The target is a PepSY-like domain-containing protein from *Phaeodactylibacter* sp.

Target sequence: MKILPLVTCFCLLSFWGTAGNGVIPQVVKDAFAQLYPDVDGVDVFWETDKEAVMATFKQHGQLSRAFFDKAGQWRETRIRLYYDQLPRLIRSFLEKQPHDADITFIGKVLRPDGSYIFRIESEFYEEVVIKLIDRQGLLLEEKRIPFTEGLEIY

Nanobody that serves as the first parent sequence, numbered straight along the chain: EVQLVESGGGTVQPGGSLRLSCEVSGTTVSKQFVGWDRQAPGKQRELVATIYPSGITNYADSVKGRFAISRDKDKNTVYLEMNNLKPEDTAVYYCDVPGVVDYSSDDGDSWGQGTQVTVSS

Computed backbone of the complex, before any changes:
């Protein structure tokens, strides 16, 4: 099992290639500024597709991506973590996974109700595997998505 | 590194009130999501209340109308006002800053020692 945070950061380029660069609604920019008032707007990279608006930014040294709907409703923020930043139970979960999966993202997912979980993305054979894990290391959800033209769920 | 110190717990009778405090260092509370969780013996930790950077608040249904979360920027402190307390509110209460990844604990997901609230007749 390998953690490749820098490579995963550049996987944003493939994500970039599938997302349209349409107009970013002001209501979303306003919602972002209320959530992250210390982030300078010039340091935010905006993307949109048909369902979502995404803000990529840095906070407290961590690359982060906030997800909104087009009406400005905040849905979640993913905070990228390195392996040595993981809680022990999450590291234990990872160490039990097949060693031939290439981990492309590890992060904390912060939700509007104040709760959080962990998200792990990996490539295994010809699939992207997404695992959602609670704070105790319990697997909540696993999705397997076959490789297609740029995955839109990033 | 972020550190959290909870205080203000105690023993009260049903219908009583308490105010919990969470003193935060290493980050600015008005720029973070800050919340209160609680854990009763043998139960899973549950979210009680959250305050957004914007000041918007969210509450668990079981405490809505009885509890109020607030903050004091000058003291870098978050409060939980608990009114009309019931025996089912008995738990250890923890302050929580879920958007931060640099904690003082060994596990990287501990928030603090918590503060005990006991509601007994």
């Amino acid at each position: 099992m390998k953690i490749l945070p820098l490579v995963t950061c550049f996987c944003l380029l493939s994500f970039w290639g599938t997302a349209g660069n349409g107009v970013i609604p002001q209501v979303v920019k306003d919602a972002f500024a209320q959530l992250y008032p210390d982030v300078d707007g010039v340091d935010v990279f905006w993307e949109t597709d048909k369902e979502a608006v995404m803000a990529t930014f840095k906070q407290h040294g961590q690359l982060s991506r906030a997800f909104f709907d087009k009406a400005g409703q905040w849905r979640e923020t993913r905070i990228r973590l390195y392996y040595d930043q993981l809680p022990r139970l999450i590291r234990s979960f990872l160490e039990k996974q097949p060693h031939d999966a290439d981990i492309t993202f590890i992060g904390k997912v912060l939700r509007p109700d104040g709760s959080y979980i962990f998200r792990i993305e990996s490539e295994f054979y010809e699939e992207v595997v997404i695992k959602l894990i609670d704070r105790q290391g319990l697997l909540l959800e696993e999705k397997r998505i076959p490789f297609t033209e740029g995955l839109e769920i990033y | 590194e972020v550190q959290l110190v909870e205080s203000g717990g105690g023993t009260v009778q049903p219908g009583g009130s308490l105010r919990l405090s969470c003193e935060v260092s290493g980050t600015t509370v008005s720029k973070q999501f800050v919340g209160w969780d609680r854990q009763a013996p043998g139960k899973q930790r549950e979210l009680v209340a959250t305050i957004y950077p914007s000041g918007i608040t969210n509450y668990a249904d079981s405490v809505k109308g009885r509890f109020a979360i607030s903050r004091d920027k000058d003291k870098n402190t978050v409060y939980l006002e608990m009114n009309n307390l019931k025996p089912e509110d008995t738990a250890v209460y923890y302050c929580d800053v879920p958007g931060v990844v640099d904690y003082s604990s060994d596990d990287g997901d501990s928030w603090g020692q918590g503060t005990q609230v006991t509601v007994s007749s």

Every contact and every outcome below is a structure prediction model's view of the interface, not a laboratory result.

## Trial 1: Y52F, V100I and D107G

Does the variant carrying Y52F, V100I and D107G bind the target less well than the parent sequence? No, it is predicted to bind far better, so all three mutations carry forward.

In the parent, Y52 in CDR2 hydrogen-bonds to the backbone of the target's P112 and packs against that proline. F52 gives up the hydrogen bond but reaches W74, P112 and G114. In CDR3, V100 makes a backbone hydrogen bond to the target's K108, while I100 rests on H60 instead. D107 loses its salt bridge with the target's R88, and G107 makes only slight contact nearby. The binder's Y103 also shifts, from K108 to Q62 and Q85. A plausible reason for the gain is that a purely hydrophobic ring at 52 suits W74 and P112, though the three mutations arrive together.

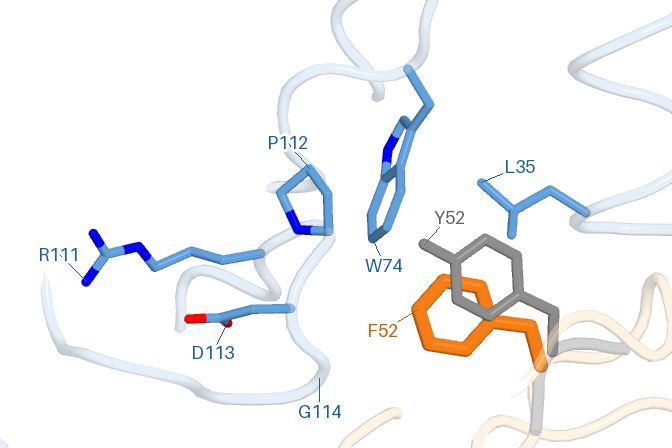
Close-up of Y52F, with the old side chain in gray, the new one in orange and target residues in blue, including W74, P112 and G114. Dashes in these pictures mark polar contacts in a single prediction; the description keeps to bonds found in a majority of the models.

## Trial 2: K31N and S105N

What's the likely effect of K31N with S105N? Likely a gain in binding, and both mutations join the parent sequence.

K31 in CDR1 packs against the target's P37 and D38 and forms a salt bridge with D38. N31 keeps the packing and swaps the salt bridge for a hydrogen bond to D38. Residue 105, in CDR3, has no lasting contact with the target before or after. Elsewhere, the binder's N58 now hydrogen-bonds to the backbone of P112, which may contribute to the gain; the exchange at 31 does not obviously explain it.

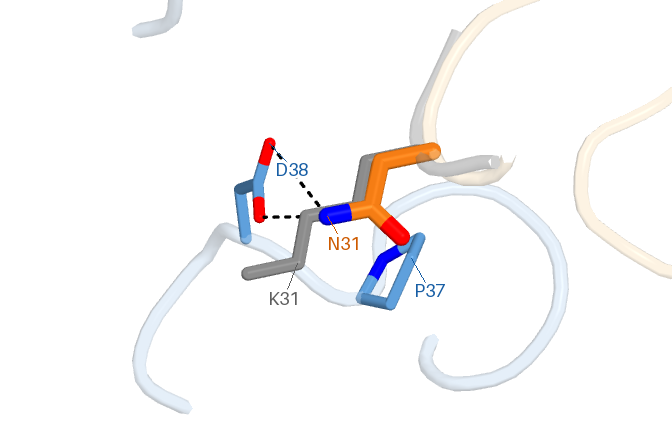
Close-up of K31N beside the target's P37 and D38.

## Trial 3: Q32S, F33Y and F52Q

Is this binder improved by Q32S, F33Y and F52Q? It appears not; predicted binding worsens greatly, and the parent sequence stays.

S32 gains a hydrogen bond to the target's H60, which Q32 only grazes. F33 in CDR1 lies against L35, Y36, W74 and L110. Y33 keeps only L110 from that group, adding G114 and a hydrogen bond to its backbone. Q52 still touches W74 but loses P112 and G114. One likely factor is that glutamine, polar and without a ring, is a poorer partner than phenylalanine for this hydrophobic patch.

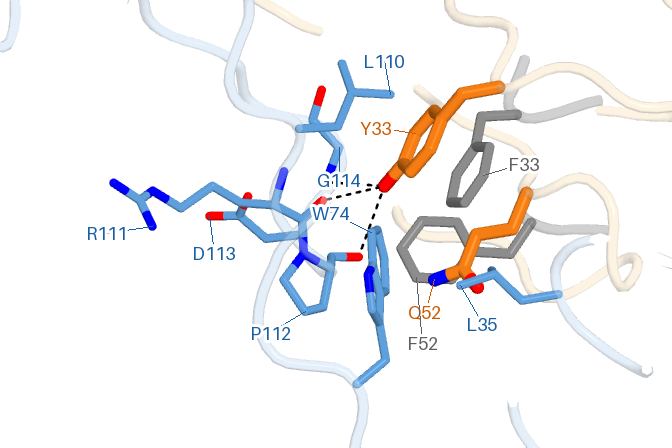
Close-up of F33Y and F52Q among target residues including L35, W74, L110, P112 and G114.

## Trial 4: F52W, N58D and G107M

I need a binder at least as good as the parent sequence. Does the variant with F52W, N58D and G107M clear that bar? No, it is predicted to fall far short, and none of the three is kept.

The model finds no placement it trusts for this variant, so there are no new contacts to compare. What is at stake is clear from the parent: F52 packs against W74, P112 and G114, N58 hydrogen-bonds to the backbone of P112 and rests on D113, and G107 only brushes L86 and P87. N58D may hurt by bringing a negative charge close to the target's own acidic D113.

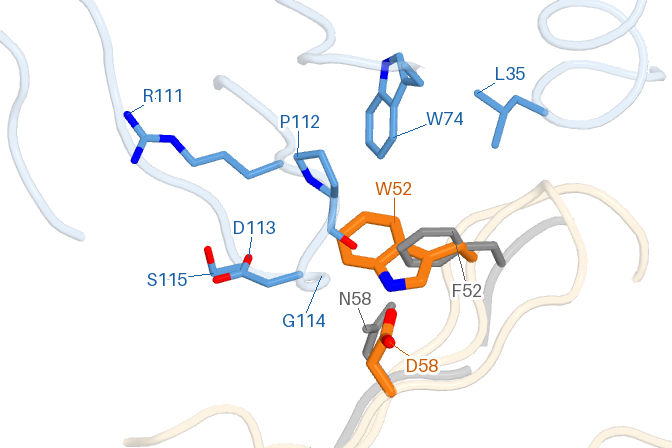
Close-up of F52W and N58D, with the variant laid onto the earlier design's pose, near the target's W74, P112, D113 and G114.

## Trial 5: F33Y, Y103W and G107D

Determine whether the variant with F33Y, Y103W and G107D retains, exceeds or falls short of the predicted binding of the parent sequence. It falls far short, and the parent is unchanged.

Y33 trades contacts with L35, Y36 and W74 for G114 and for hydrogen bonds to the backbone of R111, G114 and S115. Y103 had packed on the target's Q85 and hydrogen-bonded to it; W103 has no stable contact. D107 does form a salt bridge with R88, plus a backbone-to-backbone hydrogen bond. Those additions evidently do not make up for the losses, perhaps because tryptophan cannot replace tyrosine's hydroxyl beside polar Q85.

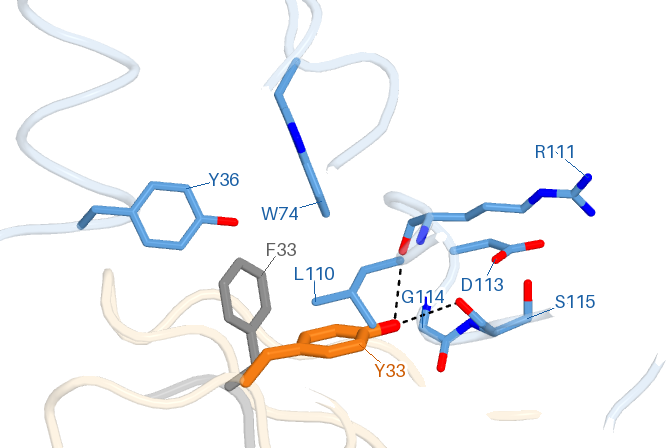
Close-up of F33Y near target residues including Y36, W74, L110 and G114.

## Trial 6: T27K, Q32Y and N58E

Does combining T27K, Q32Y and N58E strengthen or weaken the complex with the target? It weakens it greatly, by prediction, so the parent sequence stands.

Here the model moves the binder to a different pose. K27 pairs with the target's E47, E58 pairs with the target's K58, and Y32 lies against F45 and T56. In the parent pose, T27 and Q32 make only light contacts, while N58 holds the backbone of P112 and packs on D113. A glutamate at 58 would probably be unwelcome beside D113, since both are negative. The new salt bridges do not rescue the prediction.

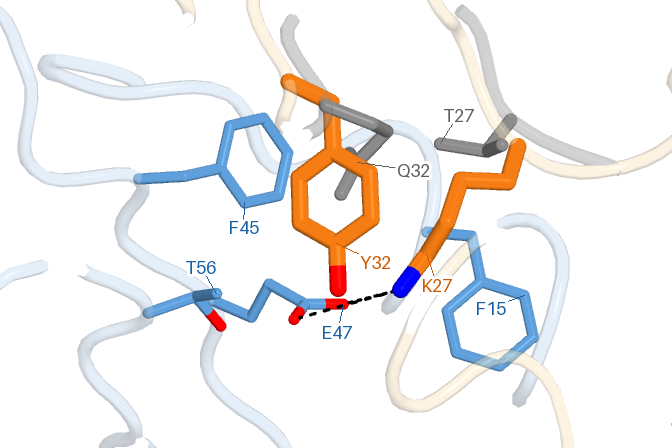
Close-up of T27K and Q32Y, with the old binder laid onto the new pose, near the target's F45, E47 and T56.

## Trial 7: S54Y and V101Y

Does the variant with S54Y and V101Y bind the target less well than the parent sequence? Yes, far less well by prediction, and neither mutation is carried forward.

S54 in CDR2 packs on the target's Q34 and shares a backbone-to-backbone hydrogen bond with it. V101 in CDR3 nestles against Q62, L81 and Q85. With tyrosine at both positions, the model offers no dependable pose, so the lost contacts cannot be traced one by one. Tyrosine is much larger than serine or valine, and one or both sites may lack room for it.

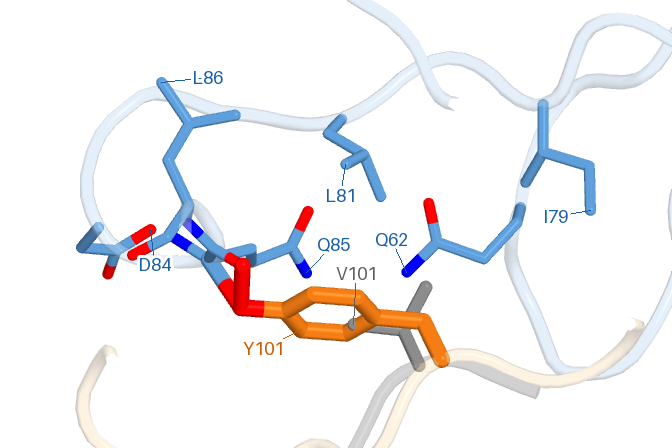
Close-up of V101Y near target residues including Q62, L81 and Q85.

## Trial 8: N58H, P98I and G107D

What's the likely effect of N58H, P98I and G107D together? Likely a large loss in binding; the parent sequence remains.

H58 keeps the hydrogen bond to the backbone of P112 and the packing on D113, and adds packing on P112. I98 keeps P98's backbone hydrogen bond to K108 and its contact with Y116, but loses L110. D107 only skims P87, this time without a salt bridge to R88. Elsewhere, T50 gains a hydrogen bond to the backbone of G114, while L47 loses G114 and S54 loses its backbone link to Q34. These modest changes do not fully explain so large a drop.

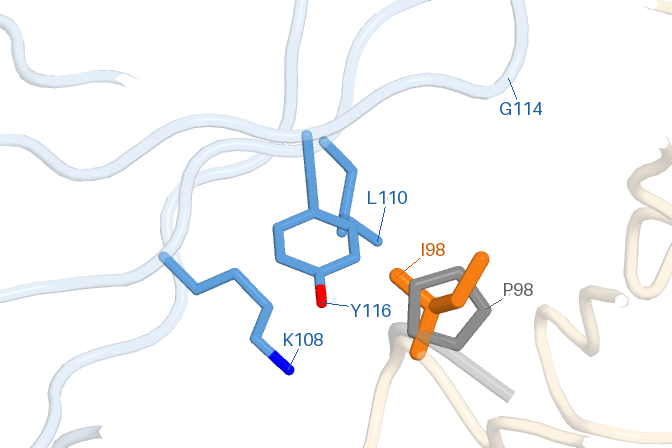
Close-up of P98I near the target's K108, L110, G114 and Y116.

## Trial 9: F33Y, S54L and I100A

Is this binder improved by F33Y, S54L and I100A? It appears not; predicted binding worsens greatly, and the parent is kept.

Again the model has no pose it trusts. The parent contacts now in doubt are F33 against L35, Y36, W74 and L110, S54 against Q34, and I100 against H60. F33Y may contribute by placing a polar hydroxyl in a largely hydrophobic setting, but the trial cannot separate the three mutations.

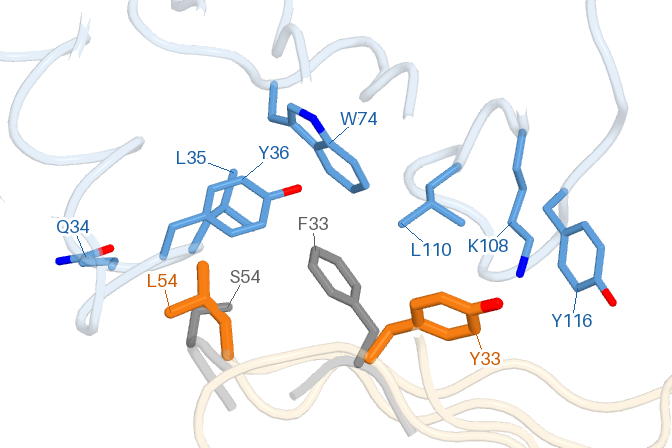
Close-up of F33Y and S54L near target residues including Q34, L35, Y36, W74 and L110.

## Trial 10: Q32E and S54N

I need a binder at least as good as the parent sequence. Does the variant with Q32E and S54N clear that bar? Yes, and it is predicted to surpass it; both mutations enter the parent.

E32 hydrogen-bonds to the target's H60, although it also sits near D38, which carries the same charge. N54 keeps S54's packing on Q34 and the backbone-to-backbone hydrogen bond, and extends the packing to L35. Asparagine's larger side chain may account for that added reach. How much each mutation contributes remains open.

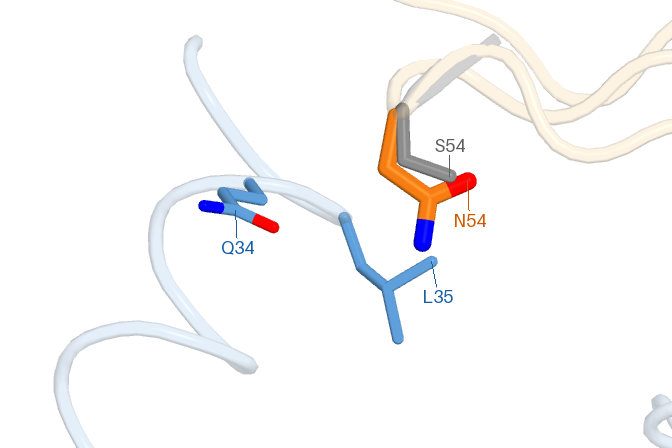
Close-up of S54N beside the target's Q34 and L35.

## Trial 11: F33Y and F52G

Determine whether the variant with F33Y and F52G retains, exceeds or falls short of the predicted binding of the parent sequence. It falls far short, and the parent stays.

Y33 holds on to W74 and gains G114 and a hydrogen bond to the backbone of P112, but loses L35, Y36 and L110. F52 had covered L35, W74, P112 and G114; G52 has no lasting contact at all. Glycine has no side chain to fill that space, which probably matters here. T50 gains a hydrogen bond to the backbone of D113, yet L47, P53 and N54 each lose a contact.

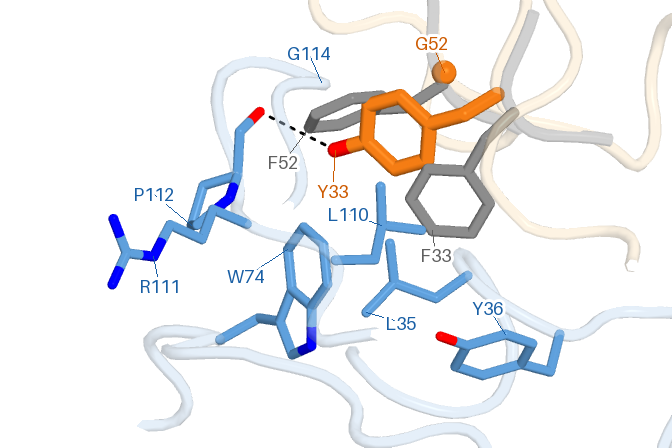
Close-up of F33Y and F52G near target residues including L35, W74, L110, P112 and G114.

## Trial 12: N31R, F52Y and P98E

Does combining N31R, F52Y and P98E strengthen or weaken the complex with the target? It weakens it greatly, by prediction, and the parent sequence is retained.

R31 still packs on P37 and D38, and turns the hydrogen bond to D38 into a salt bridge. Y52 keeps W74, P112 and G114, loses L35, and hydrogen-bonds to the backbone of R111 and G114. E98 forms a salt bridge with K108 but gives up P98's backbone hydrogen bond to that lysine and its packing on L110 and Y116. A charged glutamate is probably a poor substitute for proline against those two residues.

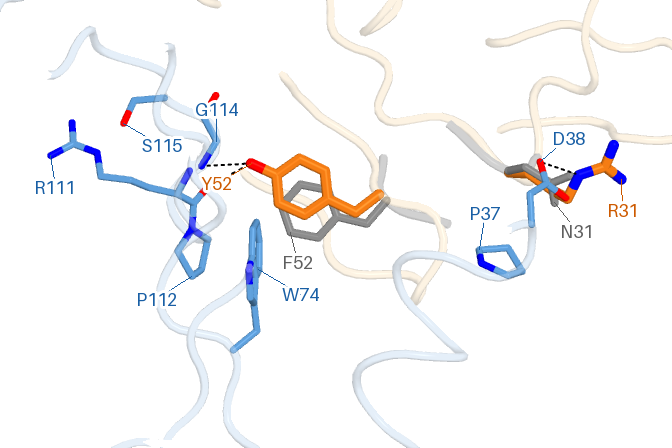
Close-up of N31R and F52Y near target residues including P37, D38, W74, P112 and G114.

## Trial 13: T50N and G107F

Does the variant with T50N and G107F bind the target less well than the parent sequence? No, it is predicted to bind about as well, but with no gain the parent is unchanged.

N50 packs on the target's G114 just as T50 does. G107 barely meets L86 and P87, and F107 finds no stable partner. With so little altered at the interface, an even result is unsurprising.

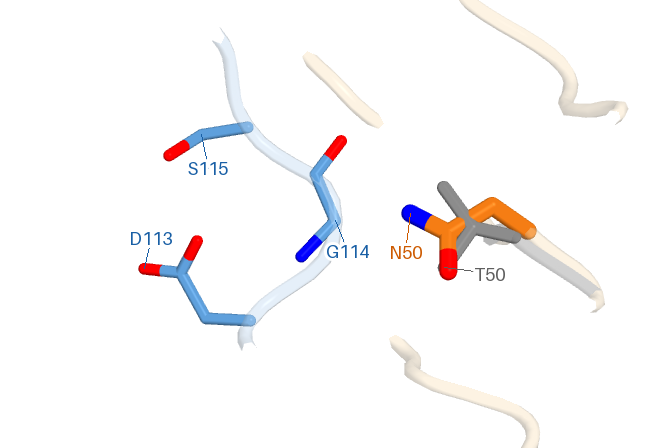
Close-up of T50N near the target's D113, G114 and S115.

## Trial 14: N31Y and T50R

What's the likely effect of N31Y with T50R? Likely no real change in binding, so the parent sequence stays.

Y31 still packs on P37 and D38 but loses the hydrogen bond to D38. R50 keeps G114 and adds a hydrogen bond to its backbone, while lying close to the target's R135, which is also positive. L47 loses S115 and P98 loses L110. The new hydrogen bond may be offset by these losses and the nearby like charge.

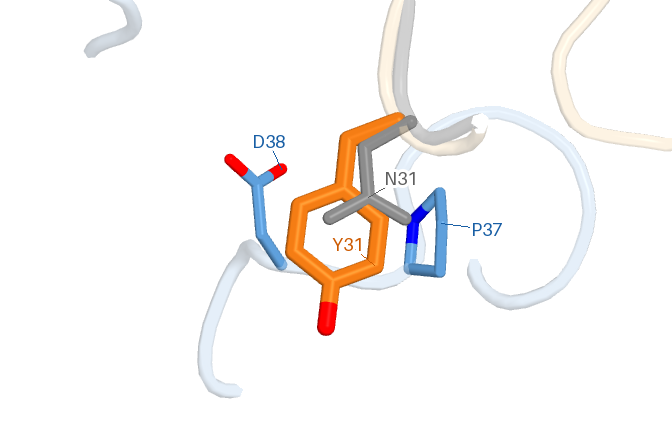
Close-up of N31Y beside the target's P37 and D38.

## Trial 15: N54L, I100T and V101P

Is this binder improved by N54L, I100T and V101P? It appears not; predicted binding worsens greatly, and the parent sequence holds.

L54 still packs on Q34 but loses L35 and the backbone hydrogen bond. T100 keeps H60, and P101 keeps Q62 and Q85 but not L81. F33 also loses L110, and Y103 its hydrogen bond to Q85. Hydrophobic leucine may simply match polar Q34 less well than asparagine does.

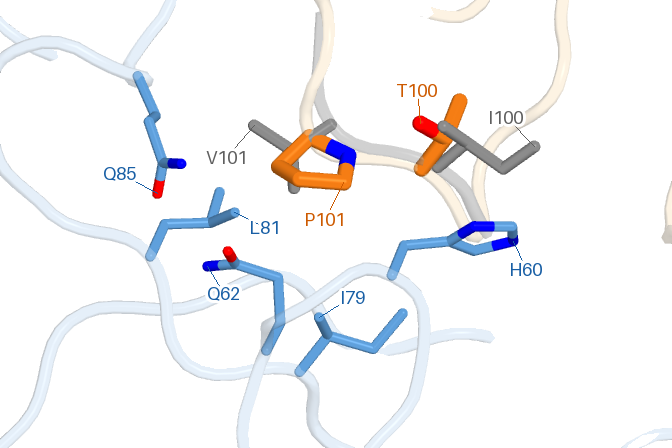
Close-up of I100T and V101P near the target's H60, Q62, I79, L81 and Q85.

## The best design and what the target wants

The overall best is the variant from trial 10, predicted to bind far better than the starting nanobody. It carries K31N, Q32E, Y52F, S54N, V100I, S105N and D107G.

Final sequence: EVQLVESGGGTVQPGGSLRLSCEVSGTTVSNEFVGWDRQAPGKQRELVATIFPNGITNYADSVKGRFAISRDKDKNTVYLEMNNLKPEDTAVYYCDVPGIVDYSNDGGDSWGQGTQVTVSS

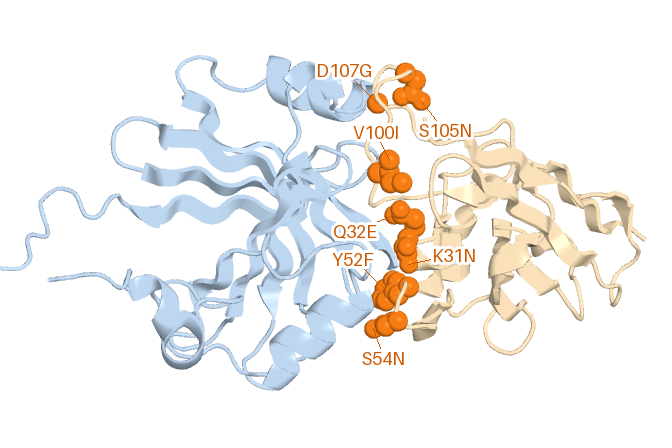
The whole final complex, with the target in pale blue, the binder in pale orange and the side chains that differ from the start as orange spheres.

The predictions favor hydrophobic aromatic side chains at binder positions 33 and 52, facing the target's L35, W74, L110 and P112. Phenylalanine serves at both. Every trial that replaces either one fares far worse, always alongside other mutations, so the warning is strong but not isolated.

Around that core, a small polar residue at 54 suits Q34; asparagine also reaches L35, while trials with tyrosine or leucine there do badly. N58 is best left alone, as aspartate, glutamate and histidine all appear in losing combinations, and an acid there risks repulsion from D113. In CDR3, the favored set is P98 against L110 and Y116, I100 on H60, V101 against Q62, L81 and Q85, and Y103 for Q62 and Q85. Their replacements also appear only in losing combinations, so individual blame is uncertain.

Some positions are more forgiving. Residue 31 accepts asparagine or tyrosine beside P37 and D38, and 50 accepts threonine, asparagine or arginine near G114. At 107, glycine and phenylalanine are predicted to do about equally well, and a salt bridge from there to R88 seems unnecessary. In the best design, D106 pairs with R88 and R91, and D37 pairs with R135.

Above all, the predictions favor protecting the hydrophobic core: new hydrogen bonds or salt bridges do not reliably repay its loss.